# Side-chain swaps in a minibinder against a PAS domain

The target is a PAS domain S-box protein from Enterobacteriaceae, possibly just one domain of it. The site spans a helix, neighbouring strands and their connecting loops.

Target sequence: MLDEMILLQLPDVLIVTDIQGKIIRWNEAATAFLGYSECDAKGHDLNLIIPPNLREAHWRGFHMAVTSGAMSHERAPVLTGMLHQEGQRVFAHLSFGLIKDKHDVVCAVVAVARPEQPRLT

The starting binder, 66 residues long: NEEREILADLMYLLRNGVPLSEEEMEEMREIVRDLEENDSKYAFLDGEEREIYLKMLKKYIEEYEQ

Co-folded model of the target and the binder:
């Protein structure tokens, strides 16, 4: 189906979780940026790619957003460091979004990231 | 690169609504001063990006100190 190929082949990183924070979509750009294959990433929570010192903050914000139905800051991308499968920090401009069903209830969380290109000089 | 990691981590705490420690607040104030002075260690930010982050950090500090 073309829809699945679009999601897999988007040029930006696309990661989708359920409302518990378990990964349910992981595209090709996510693999290129973070190393994990789709098979290895699906079913894990986002701790897979969040530095240990940031995990408590992440889950506090995640659960607040899911419960309230609103993000504390909008969809603006912000410089964010993540953990590559090989252990190094990799940086991208990351935004979050909430996916709501027909009843306006949060049913998934989407993360979109554009890997940062190093500036010369 | 250490500065990139420090800035990114602080921004992550802010976007998730986590209260910062005294140490983290002091670090944030130092970053604001360095950004205002256009310190070369933040050269990885272009001018537009620097202004955006400076505005965000200053707003947080003002709200915290009230």
């Amino acid at each position: 189906m073309l829809d699945e190929m679009i999601l897999l082949q988007l040029p930006d990183v696309l990661i989708v979780t359920d409302i518990q924070g378990k990964i349910i979509r992981w595209n090709e750009a996510a693999t290129a940026f973070l190393g994990y294959s789709e098979c290895d990433a699906k079913g894990h929570d986002l701790n897979l790619i969040i530095p240990p010192n940031l995990r408590e903050a992440h889950w506090r914000g995640f659960h607040m957003a899911v419960t309230s139905g609103a993000m504390s800051h909008e969809r603006a991308p912000v410089l964010t460091g993540m953990l590559h499968q090989e252990g190094q920090r990799v940086f991208a401009h990351l935004s979050f979004g909430l996916i709501k069903d027909k009843h306006d209830v949060v049913c998934a969380v989407v993360a979109v990231a554009r890997p940062e290109q190093p500036r010369l000089t | 690169n250490e500065e990139r990691e420090i800035l990114a981590d602080l921004m992550y705490l802010l976007r998730n609504g986590v209260p910062l420690s005294e140490e983290e607040m002091e670090e944030m104030r130092e970053i604001v001063r360095d950004l205002e002075e256009n310190d070369s260690k933040y050269a990885f930010l272009d001018g537009e990006e620097r202004e955006i982050y400076l505005k965000m950090l200053k707003k947080y500090i003002e709200e915290y100190e009230q």

All structures and binding outcomes here are computational estimates, and none has been measured. Each candidate is compared with its parent, the best design so far, which stays in place unless beaten. Swapped residues always belong to the binder.

## Tyr12→Phe/Arg15→Glu

In helix 1, Tyr12 lies against target Leu54, His58 and Thr80, hydrogen-bonding to His58. Arg15 touches target Val78 and bonds to the Leu94 backbone. Is a colleague right to expect weaker binding from these swaps?

Yes, the prediction is weaker. Phe12 keeps the packing but cannot bond to His58, and Glu15 trades Val78 and Leu94 for target His73. Either loss could be responsible.

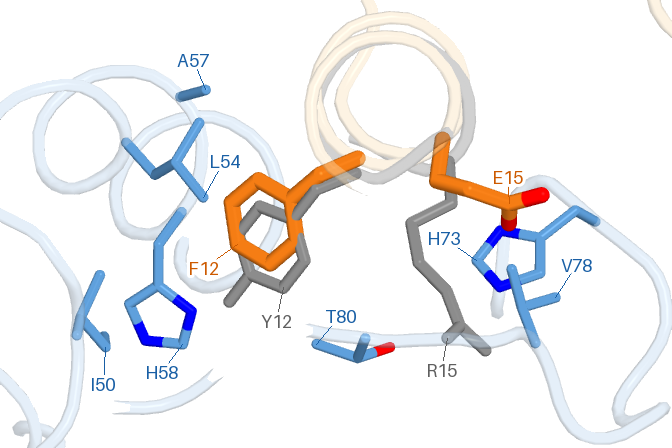
Tyr12→Phe/Arg15→Glu near target Leu54, His58, His73 and Val78, with old side chains gray, new ones orange and target residues blue. Only one of the repeated predictions is pictured each time, with dashes for its possible hydrogen bonds; some don't hold up in repeat predictions, and the text doesn't count them.

## Asn16→Asp/Val18→Ile/Asp46→Lys

Asn16, ending helix 1, touches target Ala57 and Gly61. Loop residue Val18 also meets Ala57, while Asp46 has no steady partner. If I introduce these swaps, does predicted binding go down?

Yes, it drops sharply, and no reliable complex emerges. Charge or bulk beside the target helix may be unwelcome, but the cause is unresolved.

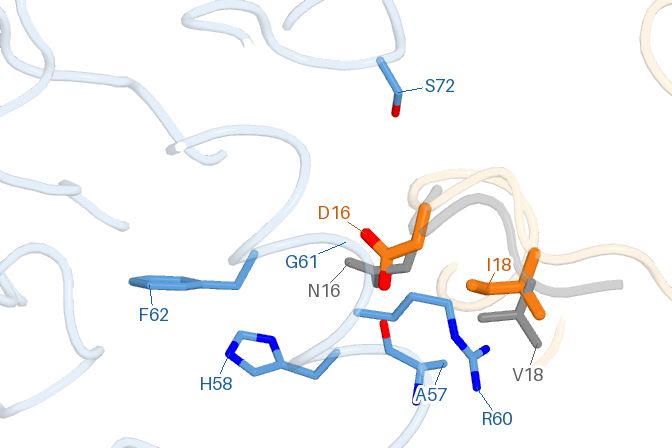
Asn16→Asp/Val18→Ile near target Ala57, Arg60 and Gly61.

## Ile52→Arg

Ile52, in helix 3, has no lasting target contact. If we make it arginine, do we lose predicted affinity?

No, we gain it, and this candidate becomes the parent. Arg52 hydrogen-bonds to the backbone of target Pro77. Its long side chain probably carries a donor to a carbonyl that isoleucine cannot use.

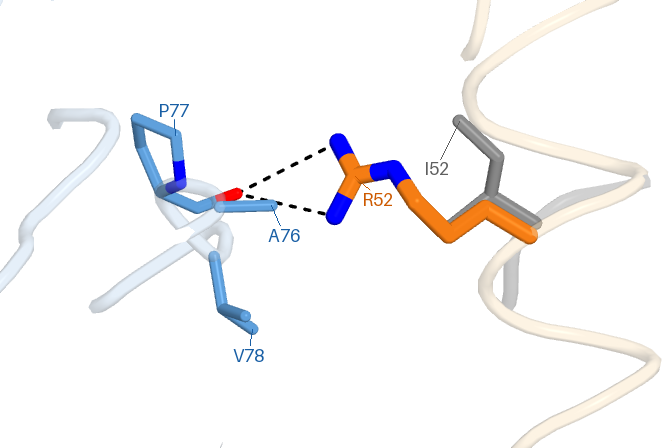
Ile52→Arg beside target Ala76, Pro77 and Val78.

## Arg4→Ser/Phe44→Tyr/Arg52→Gly

Arg4, in helix 1, rests on target Leu79 and Phe91 and forms a salt bridge with Glu116. Loop residue Phe44 also touches Leu79, and Arg52 holds the Pro77 backbone. True or false: this candidate is predicted to outperform the parent.

False, it falls far behind, with no dependable binding arrangement. Shortening both arginines plausibly strips away contacts, and glycine may loosen helix 3.

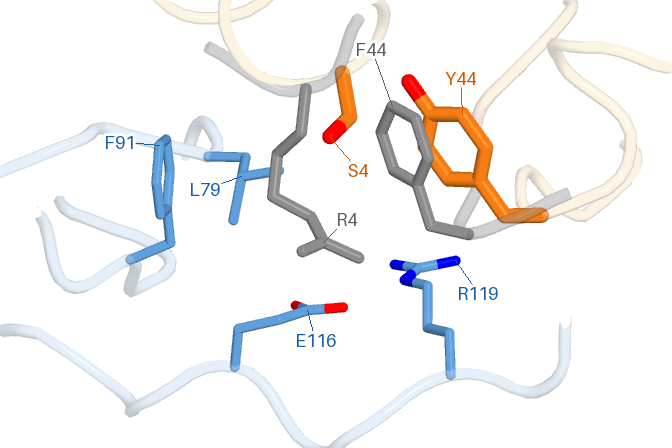
Arg4→Ser/Phe44→Tyr near target Leu79, Phe91 and Glu116.

## Arg15→Tyr/Glu49→Leu

Arg15 now lies against target His73 and Val78, while Glu49, in helix 3, hydrogen-bonds to target His93. Do these swaps damage modelled binding?

They do; binding suffers. Tyr15 keeps both neighbours, but Leu49 only grazes His93, and binder Ala8 and Met11 lose packing. The missing His93 bond is a plausible contributor.

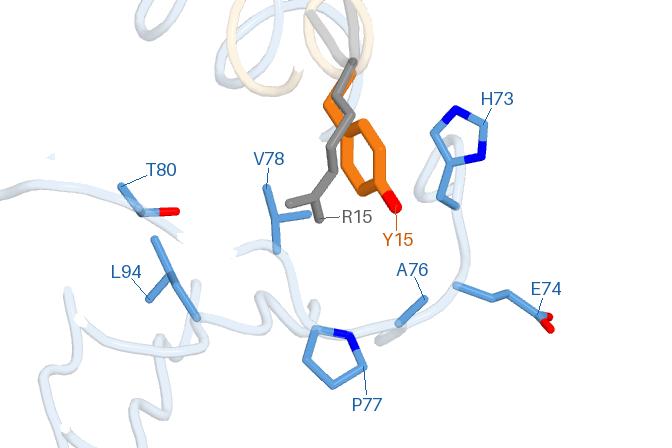
Arg15→Tyr near target His73, Val78 and Thr80.

## Arg4→Glu/Arg15→Lys

Arg4 pairs with target Glu116, and Arg15 meets target His73 and Val78. Would a colleague be right that this candidate binds more poorly in the model?

Yes, far more poorly. Glu4 puts a negative charge near Glu116, so repulsion is likely. Lys15 also leaves Val78, which may add to the cost.

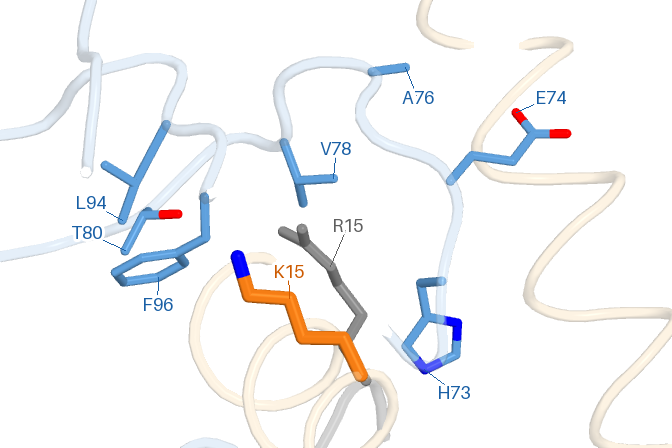
Arg15→Lys near target His73, Val78 and Leu94.

## Glu5→Arg

Glu5, in helix 1, touches target Phe91 and forms a salt bridge with Arg89. So if I introduce arginine, does computed binding go down?

No, it holds about steady, and the parent stays. Arg5 sits against Arg89 despite their like charges. The original salt bridge seems dispensable, perhaps because water screens it.

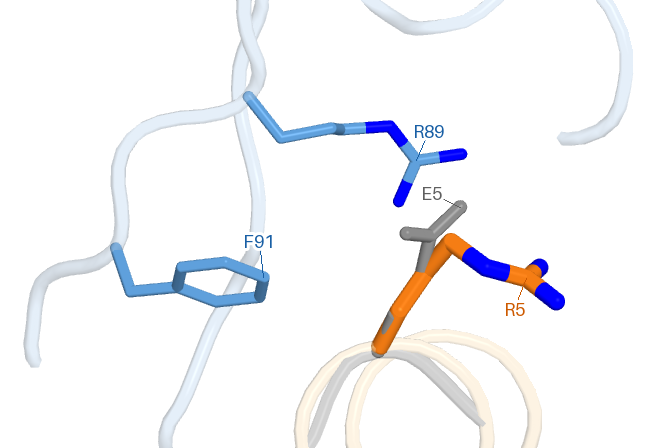
Glu5→Arg beside target Arg89 and Phe91.

## Met11→His/Tyr53→Phe

Met11, in helix 1, touches target Val78. Binder Tyr53, in helix 3, covers target Val78 and Leu79 and hydrogen-bonds to the Leu79 backbone. Do these swaps cost predicted affinity?

Yes, it falls steeply. His11 still reaches Val78, but Phe53 loses steady contact altogether. The hydroxyl may anchor the ring, although the polar histidine could share the blame.

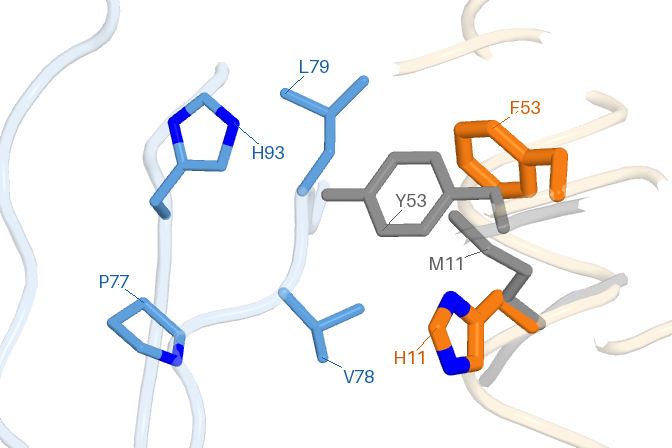
Met11→His/Tyr53→Phe near target Val78, Leu79 and His93.

## Asp9→Leu/Tyr12→Ile

Asp9, in helix 1, hydrogen-bonds to target Asn53, touches Leu54 and pairs with Arg89. Tyr12 bonds to target His58. True or false: this candidate would beat the parent in predicted binding.

False, it does far worse and finds no trustworthy placement. Neither new side chain can hydrogen-bond, which probably leaves polar target groups unsatisfied.

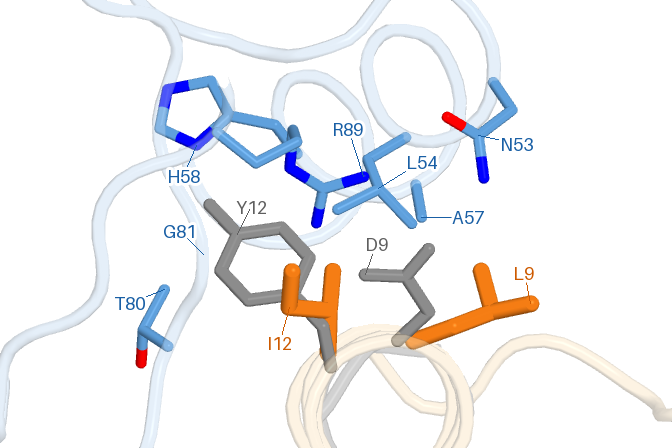
Asp9→Leu/Tyr12→Ile laid onto the earlier design's pose, near target Asn53, Leu54, His58 and Arg89.

## Glu49→Ala

Glu49 leans on target His93 and hydrogen-bonds to it. Does alanine here harm predicted binding?

It does; binding weakens. Ala49 scarcely reaches His93. Binder Tyr53 picks up a bond to that histidine, but apparently cannot make up for the glutamate.

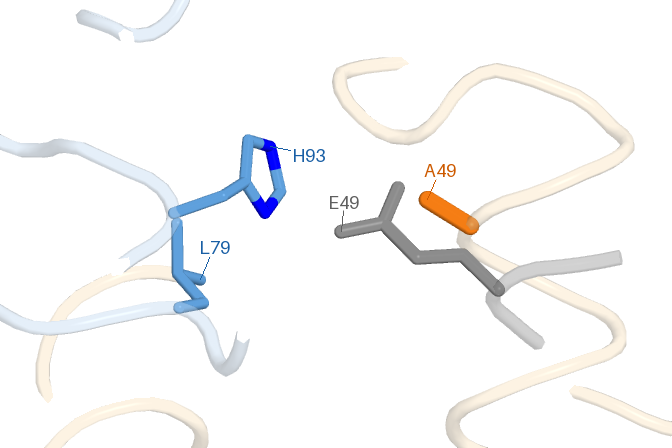
Glu49→Ala near target Leu79 and His93.

## Arg15→Leu/Pro19→Leu

Arg15 contacts target His73 and Val78, and loop residue Pro19 just brushes target Arg60. My colleague expects this candidate to bind less well. Does the prediction agree?

Yes, it is weaker. Leu15 keeps Val78 but loses His73, and Leu19 finds no steady partner. Shorter reach or a looser loop could explain it.

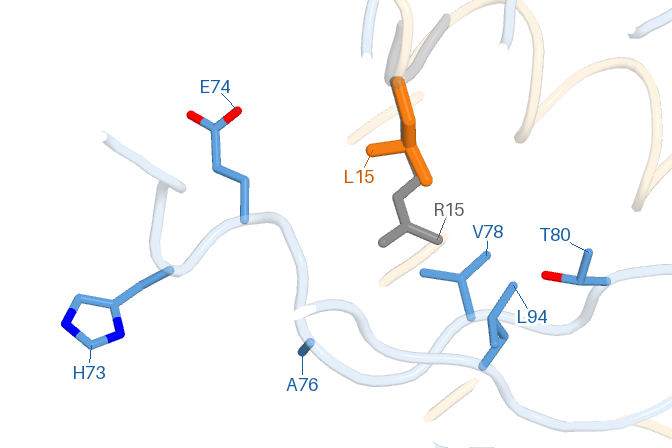
Arg15→Leu near target His73 and Val78.

## Arg4→Met

Arg4 lies along target Leu79 and Phe91, its charge paired with Glu116. If I introduce methionine, does modelled binding drop?

No, it stays about level, and the parent is retained. Met4 touches the same residues without a salt bridge, suggesting that a long, partly greasy side chain matters more than positive charge.

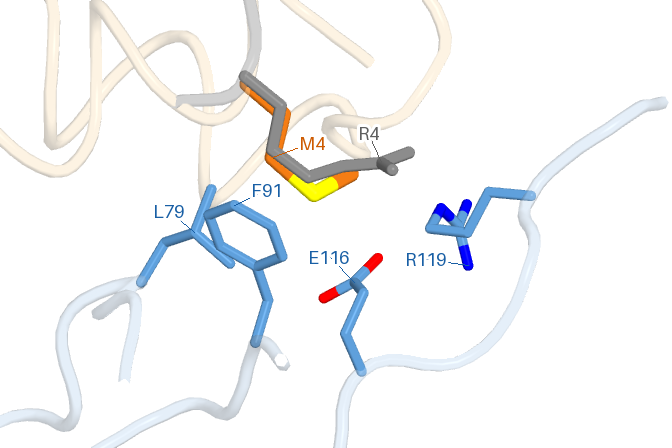
Arg4→Met beside target Leu79, Phe91 and Glu116.

## Arg52→Tyr

Arg52 bonds to the backbone of target Pro77. If we make it tyrosine, do we lose computed affinity?

Yes, a great deal. Tyr52 bonds to target Glu74 instead, while binder Tyr53 loses its packing against target Val78 and Leu79. The new bond seems to come at the price of helix 3's fit.

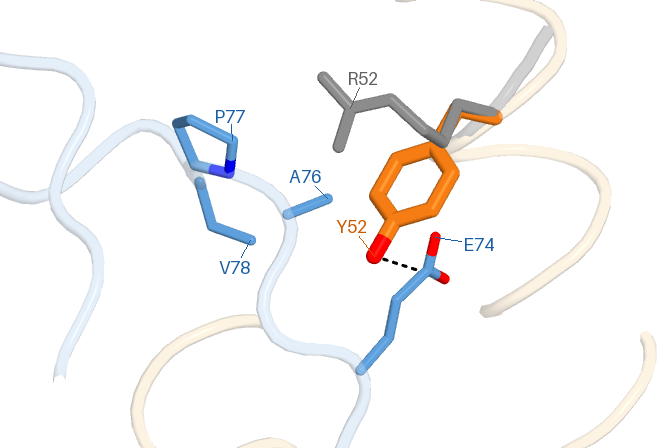
Arg52→Tyr near target Glu74, Pro77 and Val78.

## Arg15→Gln/Phe44→Asn

Arg15 spans target His73 and Val78, and Phe44 touches target Leu79. True or false: the model favors this candidate over the parent.

False, it trails badly. Gln15 keeps only Val78, Asn44 loses contact, and binder Arg4 slips off target Phe91 and Glu116. The smaller side chains may let helix 1 shift.

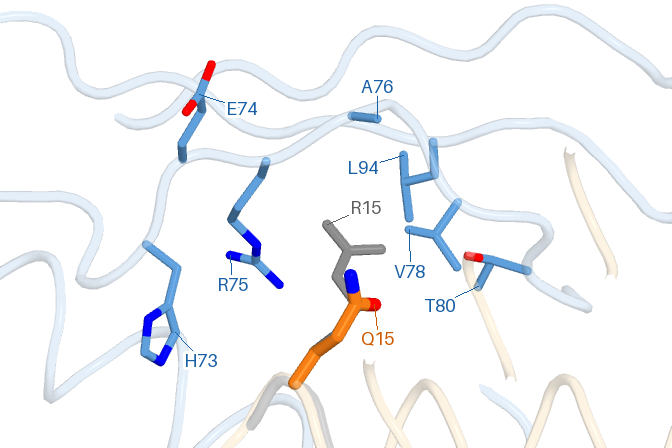
Arg15→Gln near target His73, Val78 and Thr80.

## Arg4→Gln/Leu13→Asp/Glu49→Arg

Arg4 pairs with target Glu116, Leu13 in helix 1 touches target Leu54, and Glu49 bonds to target His93. Is predicted binding damaged by these swaps?

It is, severely. Arg49 takes over the Glu116 salt bridge from position 4 but forms no His93 bond. Asp13 leaves Leu54, and binder Tyr53 loses its packing. The relocated salt bridge apparently cannot offset these losses.

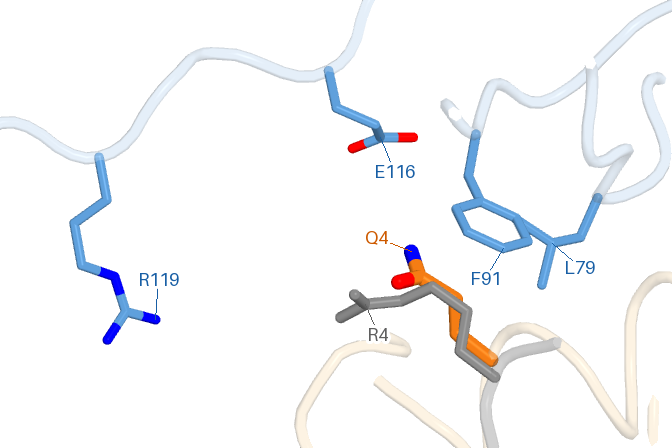
Arg4→Gln near target Leu79, Phe91 and Glu116.

## Met11→Leu/Val18→Ala

Met11 touches target Val78, and Val18 touches target Ala57. Is my colleague right to expect poorer binding from this pair?

No, predicted binding is stronger, and both swaps carry forward. Each residue keeps its partner, while binder Arg15 gains a bond to target Thr80 and Phe44 leaves target Leu79. Compact nonpolar side chains may seat better, though neither swap is tested alone.

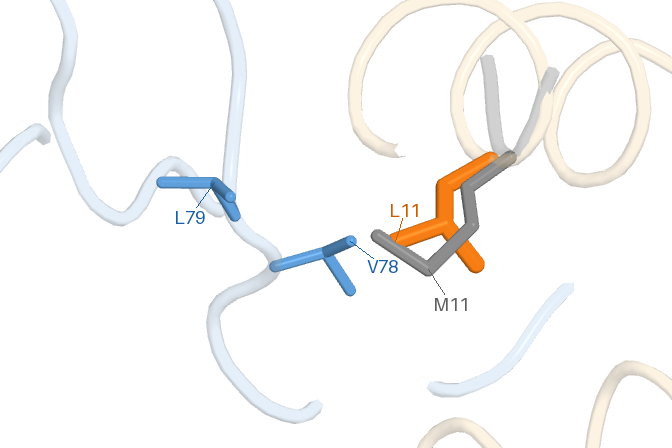
Met11→Leu beside target Val78 and Leu79.

## Leu14→Ile/Leu20→Ala/Glu27→Gln

Leu14 in helix 1, Leu20 in the following loop and Glu27 in helix 2 all lack steady target contacts. So if I introduce these swaps, does predicted binding go down?

No, it goes up, and all are kept. None of the new residues engages the target, and binder Leu13 and Arg15 lose contacts with target Leu54 and Thr80, respectively. The contacts do not explain the gain.

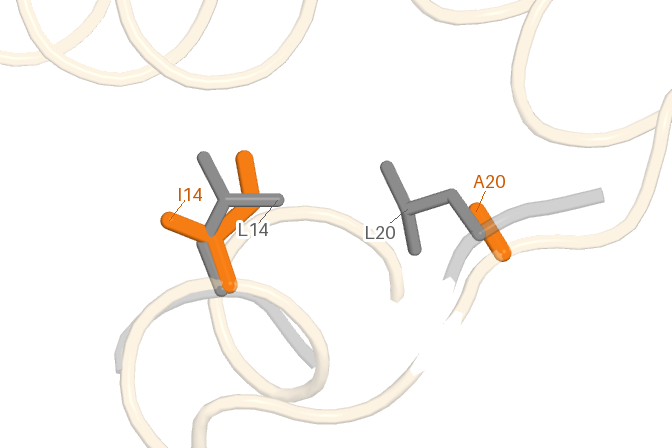
Leu14→Ile/Leu20→Ala, with no target residue close enough to be drawn.

## The resulting design

The best design carries Met11→Leu/Leu14→Ile/Val18→Ala/Leu20→Ala/Glu27→Gln/Ile52→Arg. It is predicted to bind far better than the start, with a confidently modelled interface.

Final sequence: NEEREILADLLYLIRNGAPASEEEMEQMREIVRDLEENDSKYAFLDGEERERYLKMLKKYIEEYEQ

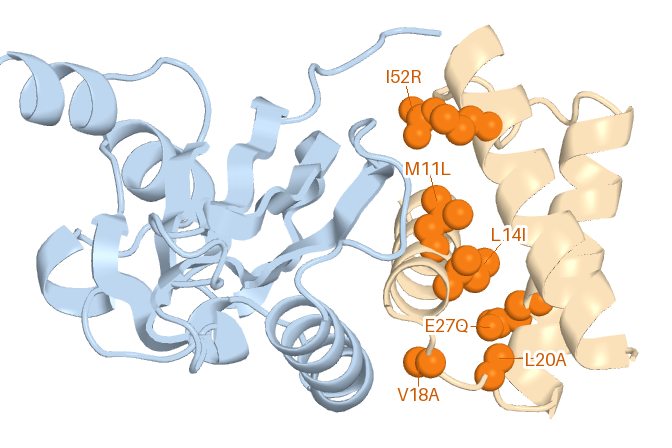
The final complex, with the target pale blue, the binder pale orange and side chains that differ from the start as orange spheres.

## What this target wants

In helix 3, the predictions favor polar groups with the right reach: Arg52 for the target's Pro77 backbone and Glu49 for its His93, each supported by single swaps. Tyr53, bonding to the target's Leu79 backbone, also appears valuable.

In helix 1, they favor a long side chain, arginine or methionine, at position 4, over target Phe91. Position 5 tolerates charge reversal. Evidence from combined swaps supports keeping Asp9 and Tyr12 for target Asn53, Arg89 and His58, and Arg15 for target His73 and Val78. It also favors compact nonpolar residues at positions 11 and 18, facing target Val78 and Ala57.

The predictions argue against tyrosine at position 52 and alanine at 49. More tentatively, they discourage negative charge near target Glu116 and removing the hydroxyls of binder Tyr12 and Tyr53.